# Interface edits to a minibinder for a bacterial CoA-binding protein

The binder covered a mixed surface on a bacterial CoA-binding protein: polar, charged loops beside a hydrophobic patch rich in isoleucine. All structures and effects on binding described here were computed, not measured.

Target sequence: MSALEERLLKESKKIAIVGLSKKEEKISNIIANYLDSQGYDIIPVNPNYSEVLNKKCYPSLSDIPRDYEIDLVNIFRPSEEVQPIVKEAITLNIVGIWLQQGIKDEDSWELAAEHNIPMVMDKCIMTYHKALRGF

Starting 93-residue binder: SKYDILVRVAQRKNPGFGRLLKRFFDAVAAGAPSSVPSKIVHRADFDDDGDRESGLTVDEEIKLLTYFFVQNYLEDFPPADQAQARALLAAAQ

Co-folded model of the target and the binder:
Amino acid sequence: MSALEERLLKESKKIAIVGLSKKEEKISNIIANYLDSQGYDIIPVNPNYSEVLNKKCYPSLSDIPRDYEIDLVNIFRPSEEVQPIVKEAITLNIVGIWLQQGIKDEDSWELAAEHNIPMVMDKCIMTYHKALRGF
Amino acid sequence: SKYDILVRVAQRKNPGFGRLLKRFFDAVAAGAPSSVPSKIVHRADFDDDGDRESGLTVDEEIKLLTYFFVQNYLEDFPPADQAQARALLAAAQ
């Protein structure tokens, strides 16, 4: 486990999850429920829903009220859809961006780096959080 | 199939995910055209109608599903199966 992944998970309290499905069989829903059970405050982001996890679901990162203090943006969308989301994310005062396992975009990584926002790519946030717990 | 232990544990933990995983490995074992297992993986990962392919090779799809499931659910495998689960993870590198 690298210091970046550990730091992002330990320093974050409020996580916006982009592409969070309300369908219980989807990996994004499974992982969001895990993070919620671990005490993170999840902000669902998906244009297809108004509510997920019994919480208001926003159509985009830009629709989240500005007085929310989002720490981490966690993205569950195909790699080719990442760049517009990262362009929104870098306008927020966040500590990092996490692209779920199977999702990577080098151009987005470079863009985030230019704005001093670290990005984790192609790693399962649930696996890394379980490693912090000593599993 | 060597992947049967993954499907059995997945079905217990999440029946819907287990059905998707079974459909994927059944399609691979049957020698289906690569678009078939690719669309199953895309559905399993994203909130999509399932018309799109994952963009991954079959081997990459196997690796992704194996890593996700073994990495997060190893303790849910019966002790007798854990060595096999670890072997699947190692072989998927």
């Amino acid at each position: 486990m690298s210091a970046l992944e550990e730091r992002l998970l330990k320093e974050s309290k409020k996580i916006a999850i982009v592409g969070l499905s309300k369908k219980e069989e989807k990996i994004s829903n499974i992982i969001a429920n895990y993070l919620d059970s671990q005490g993170y405050d999840i902000i669902p982001v998906n244009p297809n829903y108004s509510e997920v996890l019994n919480k208001k679901c926003y159509p985009s990162l830009s629709d989240i009220p500005r007085d929310y203090e989002i720490d981490l943006v966690n993205i569950f969308r195909p790699s080719e859809e990442v760049q517009p989301i990262v362009k929104e994310a870098i306008t927020l005062n966040i500590v990092g961006i996490w692209l779920q396992q199977g999702i990577k975009d080098e151009d987005s990584w470079e863009l985030a780096a230019e704005h001093n926002i670290p990005m984790v790519m192609d790693k399962c946030i649930m696996t890394y959080h379980k490693a912090l717990r000593g599993f | 199939s060597k992947y049967d232990i993954l499907v059995r544990v997945a079905q217990r933990k999440n029946p819907g995910f287990g059905r998707l995983l079974k459909r994927f490995f059944d399609a691979v074992a049957a020698g289906a055209p690569s678009s078939v297992p690719s669309k199953i993986v895309h559905r399993a990962d994203f909130d999509d109608d399932g018309d799109r392919e994952s963009g991954l090779t079959v081997d990459e799809e196997i690796k992704l599903l194996t890593y996700f499931f073994v990495q997060n659910y190893l303790e849910d495998f019966p002790p007798a199966d854990q060595a096999q689960a670890r072997a699947l993870l190692a072989a998927a590198q």

A binder loop placed Phe46 against target Phe76, Arg77, Pro78 and Ile103, while the binder's fourth helix set Phe68 against target Ile27, Ile31 and Cys124. Each trial edited the best design so far, and only improvements were carried forward.

## Trial 1: glutamine 71 to glycine, asparagine 72 to valine

In the fourth helix, Gln71 touched target Thr127, while Asn72 touched Met126 and hydrogen-bonded to Thr127 and Lys130. The doubly edited binder was predicted to bind more tightly, and both edits were kept. Val72 lost the Thr127 bonds, but binder Tyr67 settled against that residue, perhaps using room left by glycine.

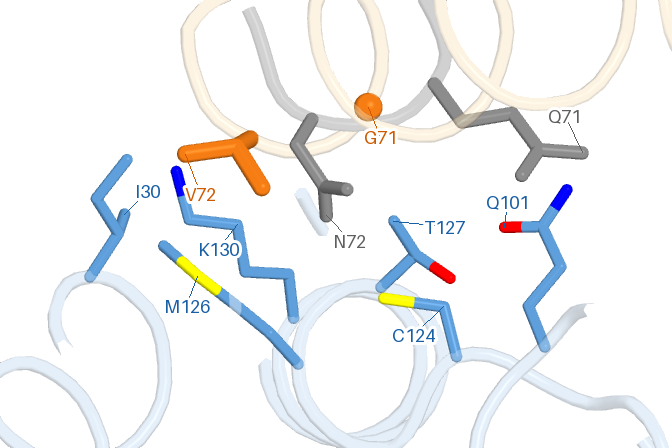
Glutamine 71 to glycine and asparagine 72 to valine, old side chains gray and new orange, with target Met126, Thr127 and Lys130 in blue. Here and below, any dashes link polar atoms that lie close in one sampled model; the text follows the consensus of the predictions, so the two can differ.

## Trial 2: aspartate 48 to proline, leucine 64 to methionine

Loop residue Asp48 formed a salt bridge with target Arg77, and fourth-helix Leu64 touched target Gln101. Once both were replaced, binding was expected to decrease sharply. No reliable complex emerged; proline may have distorted the loop while removing its charge pair.

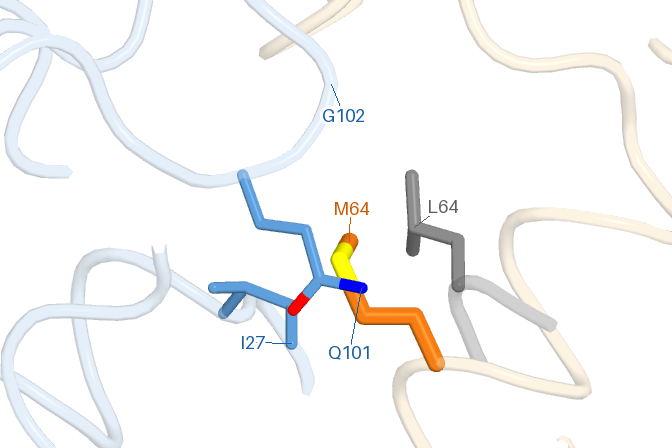
Leucine 64 to methionine, with target Gln101 and Gly102.

## Trial 3: phenylalanine 68 to tryptophan, valine 72 to tryptophan

Phe68 lay against target Ile27, Ile30 and Ile31, and Val72 against Met126. With two tryptophans, the binder was expected to bind far less tightly. Its placement became uncertain, possibly because the larger rings crowded the helix face.

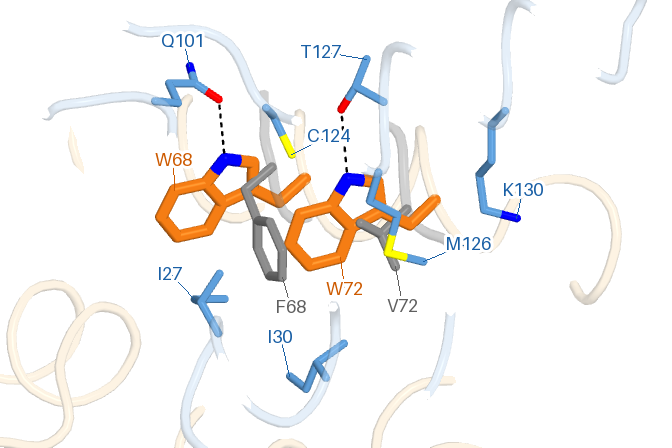
Phenylalanine 68 and valine 72 to tryptophan, with target Ile27, Ile30 and Met126.

## Trial 4: asparagine 14 to tyrosine, leucine 64 to serine

Loop residue Asn14 hydrogen-bonded to the backbone of target Glu24, and Leu64 touched target Gln101. The resulting binder was predicted to be much looser. It had no dependable bound position, and losing either contact could have contributed.

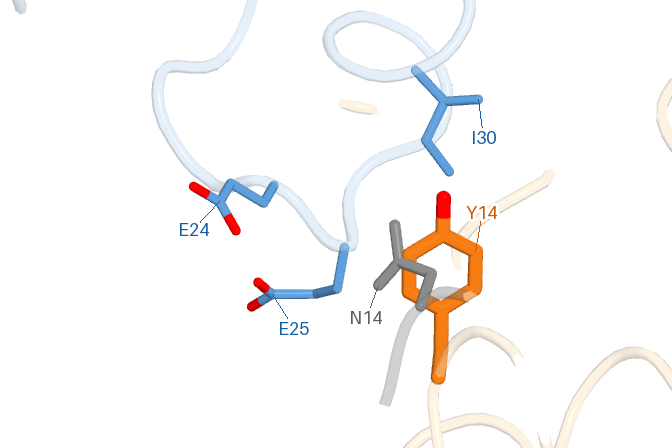
Asparagine 14 to tyrosine, with target Glu24 and Glu25.

## Trial 5: valine 72 to lysine, glutamate 75 to isoleucine

Val72 touched target Met126, and Glu75, a helical turn away, paired with target Lys130. After these edits, predicted binding fell steeply. The complex was unresolved, but adding a positive charge and removing a negative one near Lys130 plausibly caused repulsion.

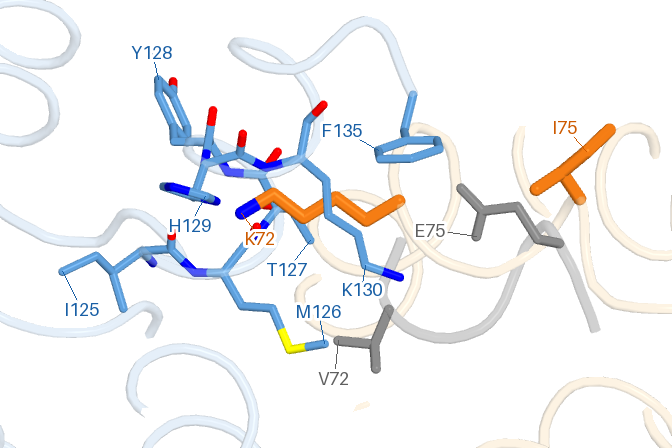
Valine 72 to lysine and glutamate 75 to isoleucine, laid onto the earlier pose, with target Met126 and Lys130.

## Trial 6: aspartate 48 to glutamine

Asp48 paired with target Arg77. With glutamine, the binder was expected to bind less tightly. Gln48 found no lasting partner, and binder Asp49 lost its salt bridges to target Lys23 and Lys26, suggesting that the charge at 48 helped position the loop.

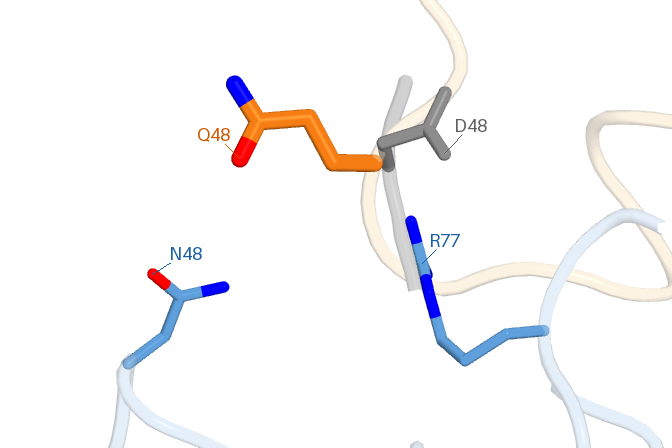
Aspartate 48 to glutamine, with target Asn48 and Arg77.

## Trial 7: aspartate 47 to tyrosine, valine 72 to isoleucine

Loop residue Asp47 hydrogen-bonded to target Ser21, Asn46, Asn48 and Tyr49, while Val72 touched target Met126. This pair of edits gave a far looser predicted binder. It could not be placed reliably; tyrosine was probably too bulky for aspartate's polar niche.

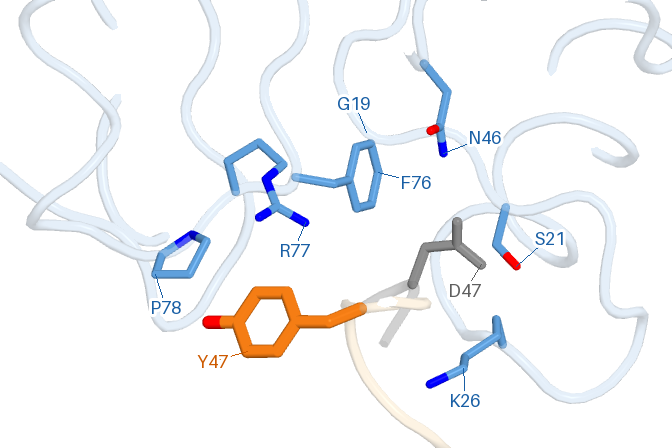
Aspartate 47 to tyrosine, with target Ser21 and Asn46.

## Trial 8: aspartate 47 to glutamate

Asp47, in that same niche, was next edited alone. Once it became glutamate, binding was expected to decrease. Glu47 kept the bonds to target Ser21 and Tyr49 but lost Asn46 and Asn48, so length apparently mattered even with charge preserved.

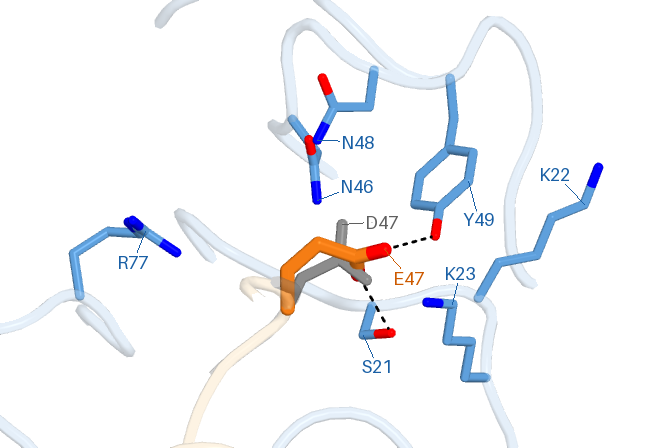
Aspartate 47 to glutamate, with target Ser21, Asn46, Asn48 and Tyr49.

## Trial 9: glycine 16 to alanine, arginine 86 to glutamine

Second-helix Gly16 grazed target Glu25, and fifth-helix Arg86 had no steady partner. With both edits, weaker binding was predicted. Ala16 rested against Glu25, while binder Arg52 lost target Pro78 and binder Glu75 lost target Lys130. The contacts did not explain which edit was responsible.

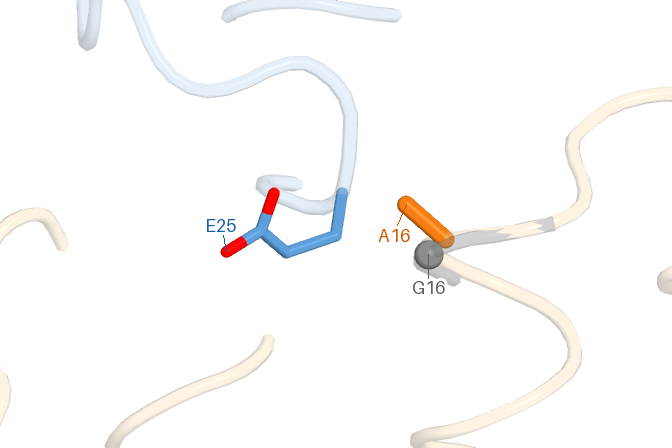
Glycine 16 to alanine, with target Glu25.

## Trial 10: aspartate 47 to asparagine, arginine 52 to lysine

Asp47 occupied its polar niche, and loop residue Arg52 touched target Pro78 and paired with Glu80 and Glu81. The edited binder was predicted to be far weaker. No trustworthy arrangement emerged; asparagine's neutral amide may have mismatched the niche's hydrogen-bond donors, though lysine could have contributed.

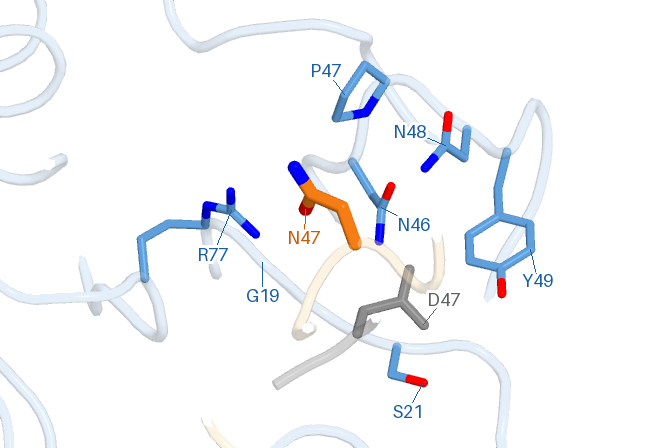
Aspartate 47 to asparagine, with target Ser21, Asn46 and Tyr49.

## Trial 11: aspartate 47 to glycine

Asp47 linked target Ser21 with the loop carrying target Tyr49. Once its side chain was removed, binding was expected to decline. Gly47 only brushed target Lys26, but binder Asp48 switched to target Lys23 and Tyr49, and binder Asp49 to target Arg77, perhaps compensating in part.

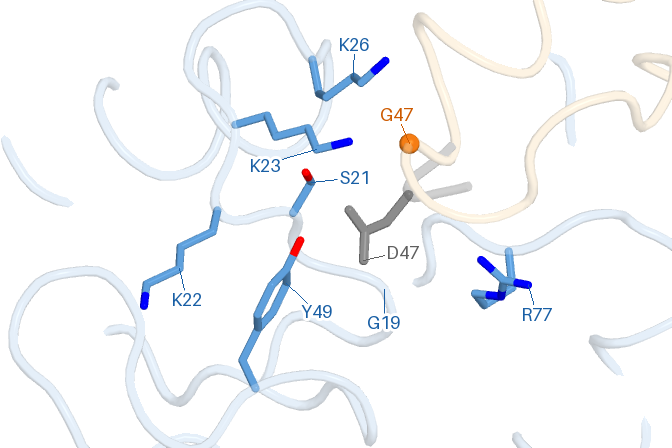
Aspartate 47 to glycine, with target Lys23, Lys26 and Tyr49.

## Trial 12: arginine 52 to leucine, glutamate 75 to proline

Arg52 paired with target Glu80 and Glu81, and Glu75 with target Lys130. With these edits, the binder was expected to hold far less tightly. Its position was uncertain; neither replacement could form salt bridges, and proline may have disrupted the fourth helix.

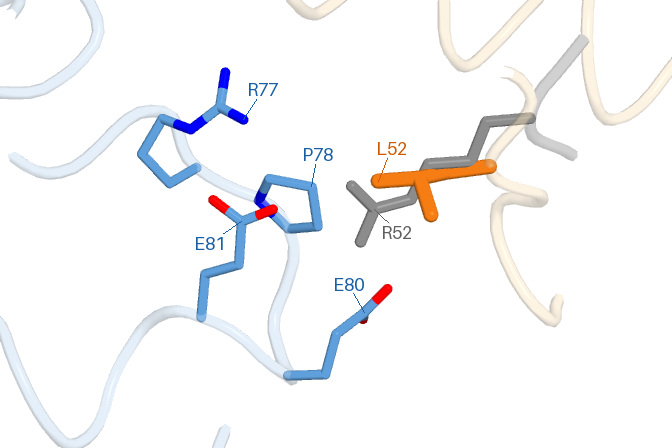
Arginine 52 to leucine, with target Glu80 and Glu81.

## Trial 13: aspartate 45 to leucine

Third-helix Asp45 lightly touched target Ile27. The leucine variant was predicted to be a much tighter binder and was carried forward. Leu45 packed against Ile27, the backbone of binder Asp48 bonded to target Lys26, and binder Tyr67 shifted from target Gln101 to Cys124. Removing a charge beside a hydrophobic surface probably made burial less costly.

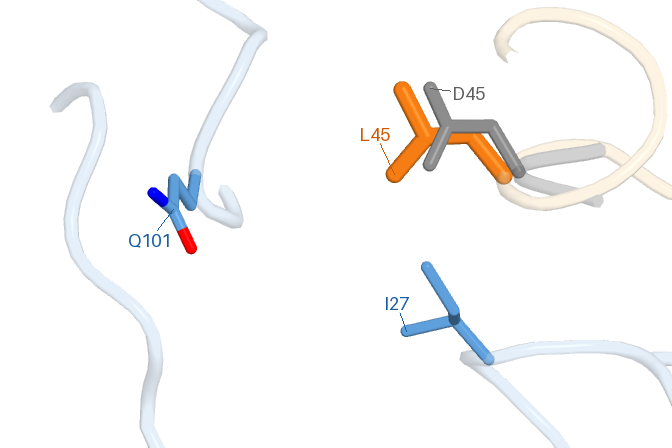
Aspartate 45 to leucine, with target Ile27 and Gln101.

## Trial 14: tyrosine 67 to arginine, valine 72 to asparagine

Fourth-helix Tyr67 contacted target Cys124 and Thr127, and Val72 touched target Met126. Once both were edited, binding was expected to increase, and both edits were kept. Arg67 only skimmed target Gln101, and binder Leu45 eased off target Ile27. However, Asn72 regained its Thr127 hydrogen bonds and the backbone of binder Leu64 bonded to Gln101, which may have outweighed the lost packing.

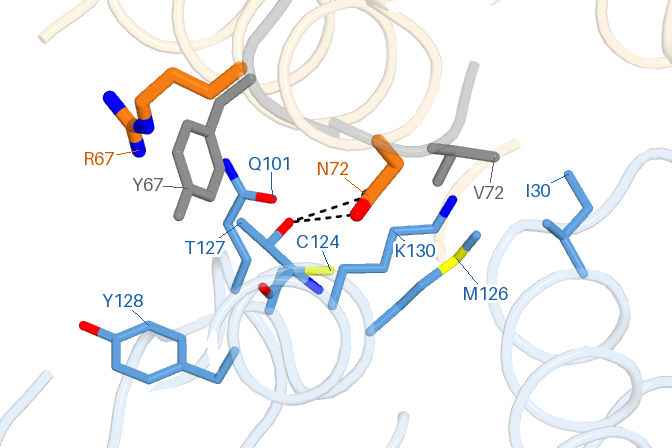
Tyrosine 67 to arginine and valine 72 to asparagine, with target Gln101, Met126 and Thr127.

## Trial 15: arginine 52 to glutamate, leucine 64 to histidine

Arg52 paired with target Glu80 and Glu81 but lay near the like-charged Arg77; Leu64 contacted target Gln101. With these edits, the binder was expected to bind about as tightly, so neither was kept. His64 preserved the Gln101 contacts, while Glu52 had no stable partner. Relief of repulsion from Arg77 may have offset the lost salt bridges.

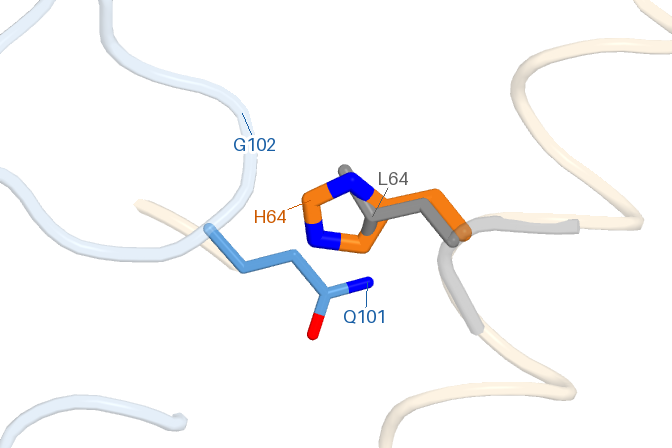
Leucine 64 to histidine, with target Gln101 and Gly102.

## Trial 16: leucine 45 to tryptophan, asparagine 72 to glutamate

Leu45 grazed target Ile27, Phe76 and Gln101, and Asn72 bonded to target Thr127 and Lys130. The resulting binder was predicted to be looser. Trp45 engaged Ile27 and Gln101, and Glu72 added a Lys130 salt bridge, but binder Phe17 and Phe68 lost target Ile27 and Ile30, respectively. The bulky ring may have displaced that packing.

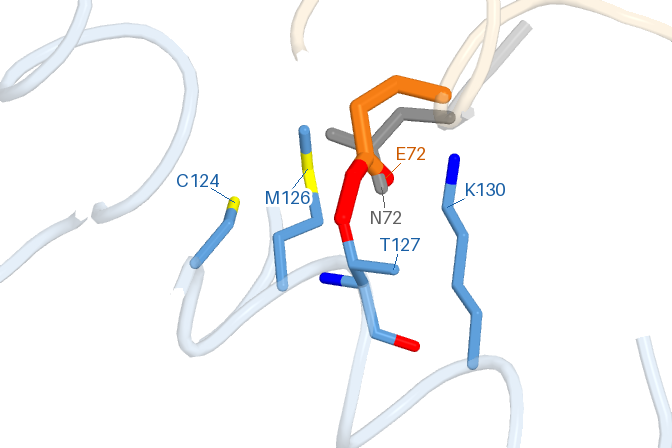
Asparagine 72 to glutamate, with target Thr127 and Lys130.

## Trial 17: proline 33 to serine, leucine 45 to methionine

Loop residue Pro33 made no lasting contact, and Leu45 sat loosely by target Ile27, Phe76 and Gln101. After both edits, binding was expected to stay roughly level, and neither was kept. Ser33 remained unengaged and Met45 touched target Gly102, suggesting that another flexible nonpolar side chain could serve.

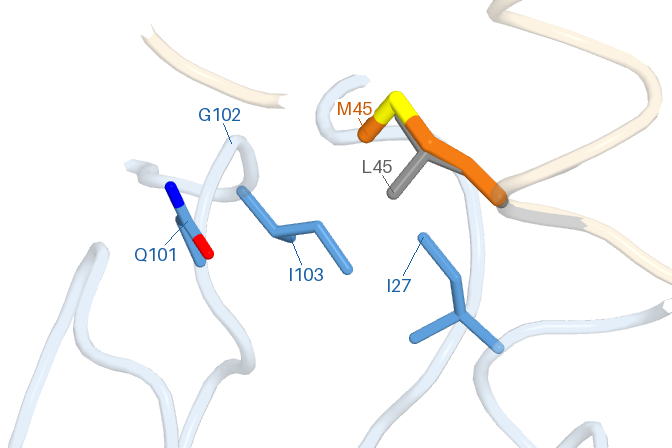
Leucine 45 to methionine, with target Ile27 and Gly102.

## The best design and what the predictions favored

The best design came from trial 14: SKYDILVRVAQRKNPGFGRLLKRFFDAVAAGAPSSVPSKIVHRALFDDDGDRESGLTVDEEIKLLTRFFVGNYLEDFPPADQAQARALLAAAQ

It carried aspartate 45 to leucine, tyrosine 67 to arginine and glutamine 71 to glycine. Its interface was confidently modelled, and its predicted binding was far stronger than at the start.

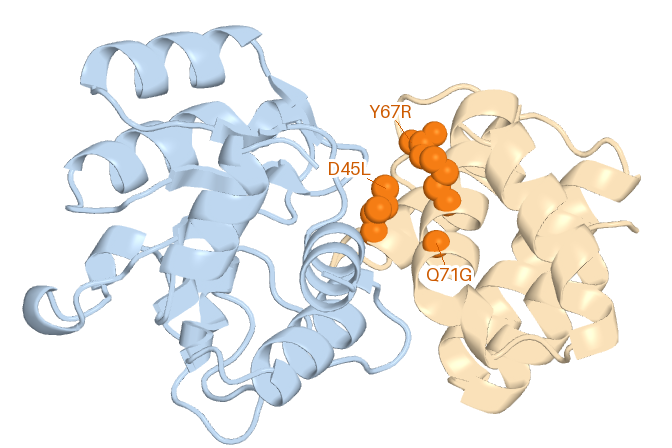
The final complex, target pale blue and binder pale orange, with side chains that differ from the start as orange spheres.

The predictions favored an acidic binder loop: a short carboxylate at 47 for the target's polar niche, Asp48 for target Arg77, and Asp49 for target Lys23 and Lys26. Position 45 instead favored a medium-sized nonpolar side chain, the only gain traced to a single edit.

Binder Phe17, Phe46 and Phe68 supplied hydrophobic packing, though none was tested alone. Asn72 suited target Thr127, although valine also appeared in an improved design, and positions 52 and 64 tolerated one joint replacement.

The predictions argued against replacing Asp47 or neutralizing Asp48. Less certainly, since the edits came in pairs, they disfavored tryptophan at the interface, proline at 48 or 75, and a positive charge facing target Lys130.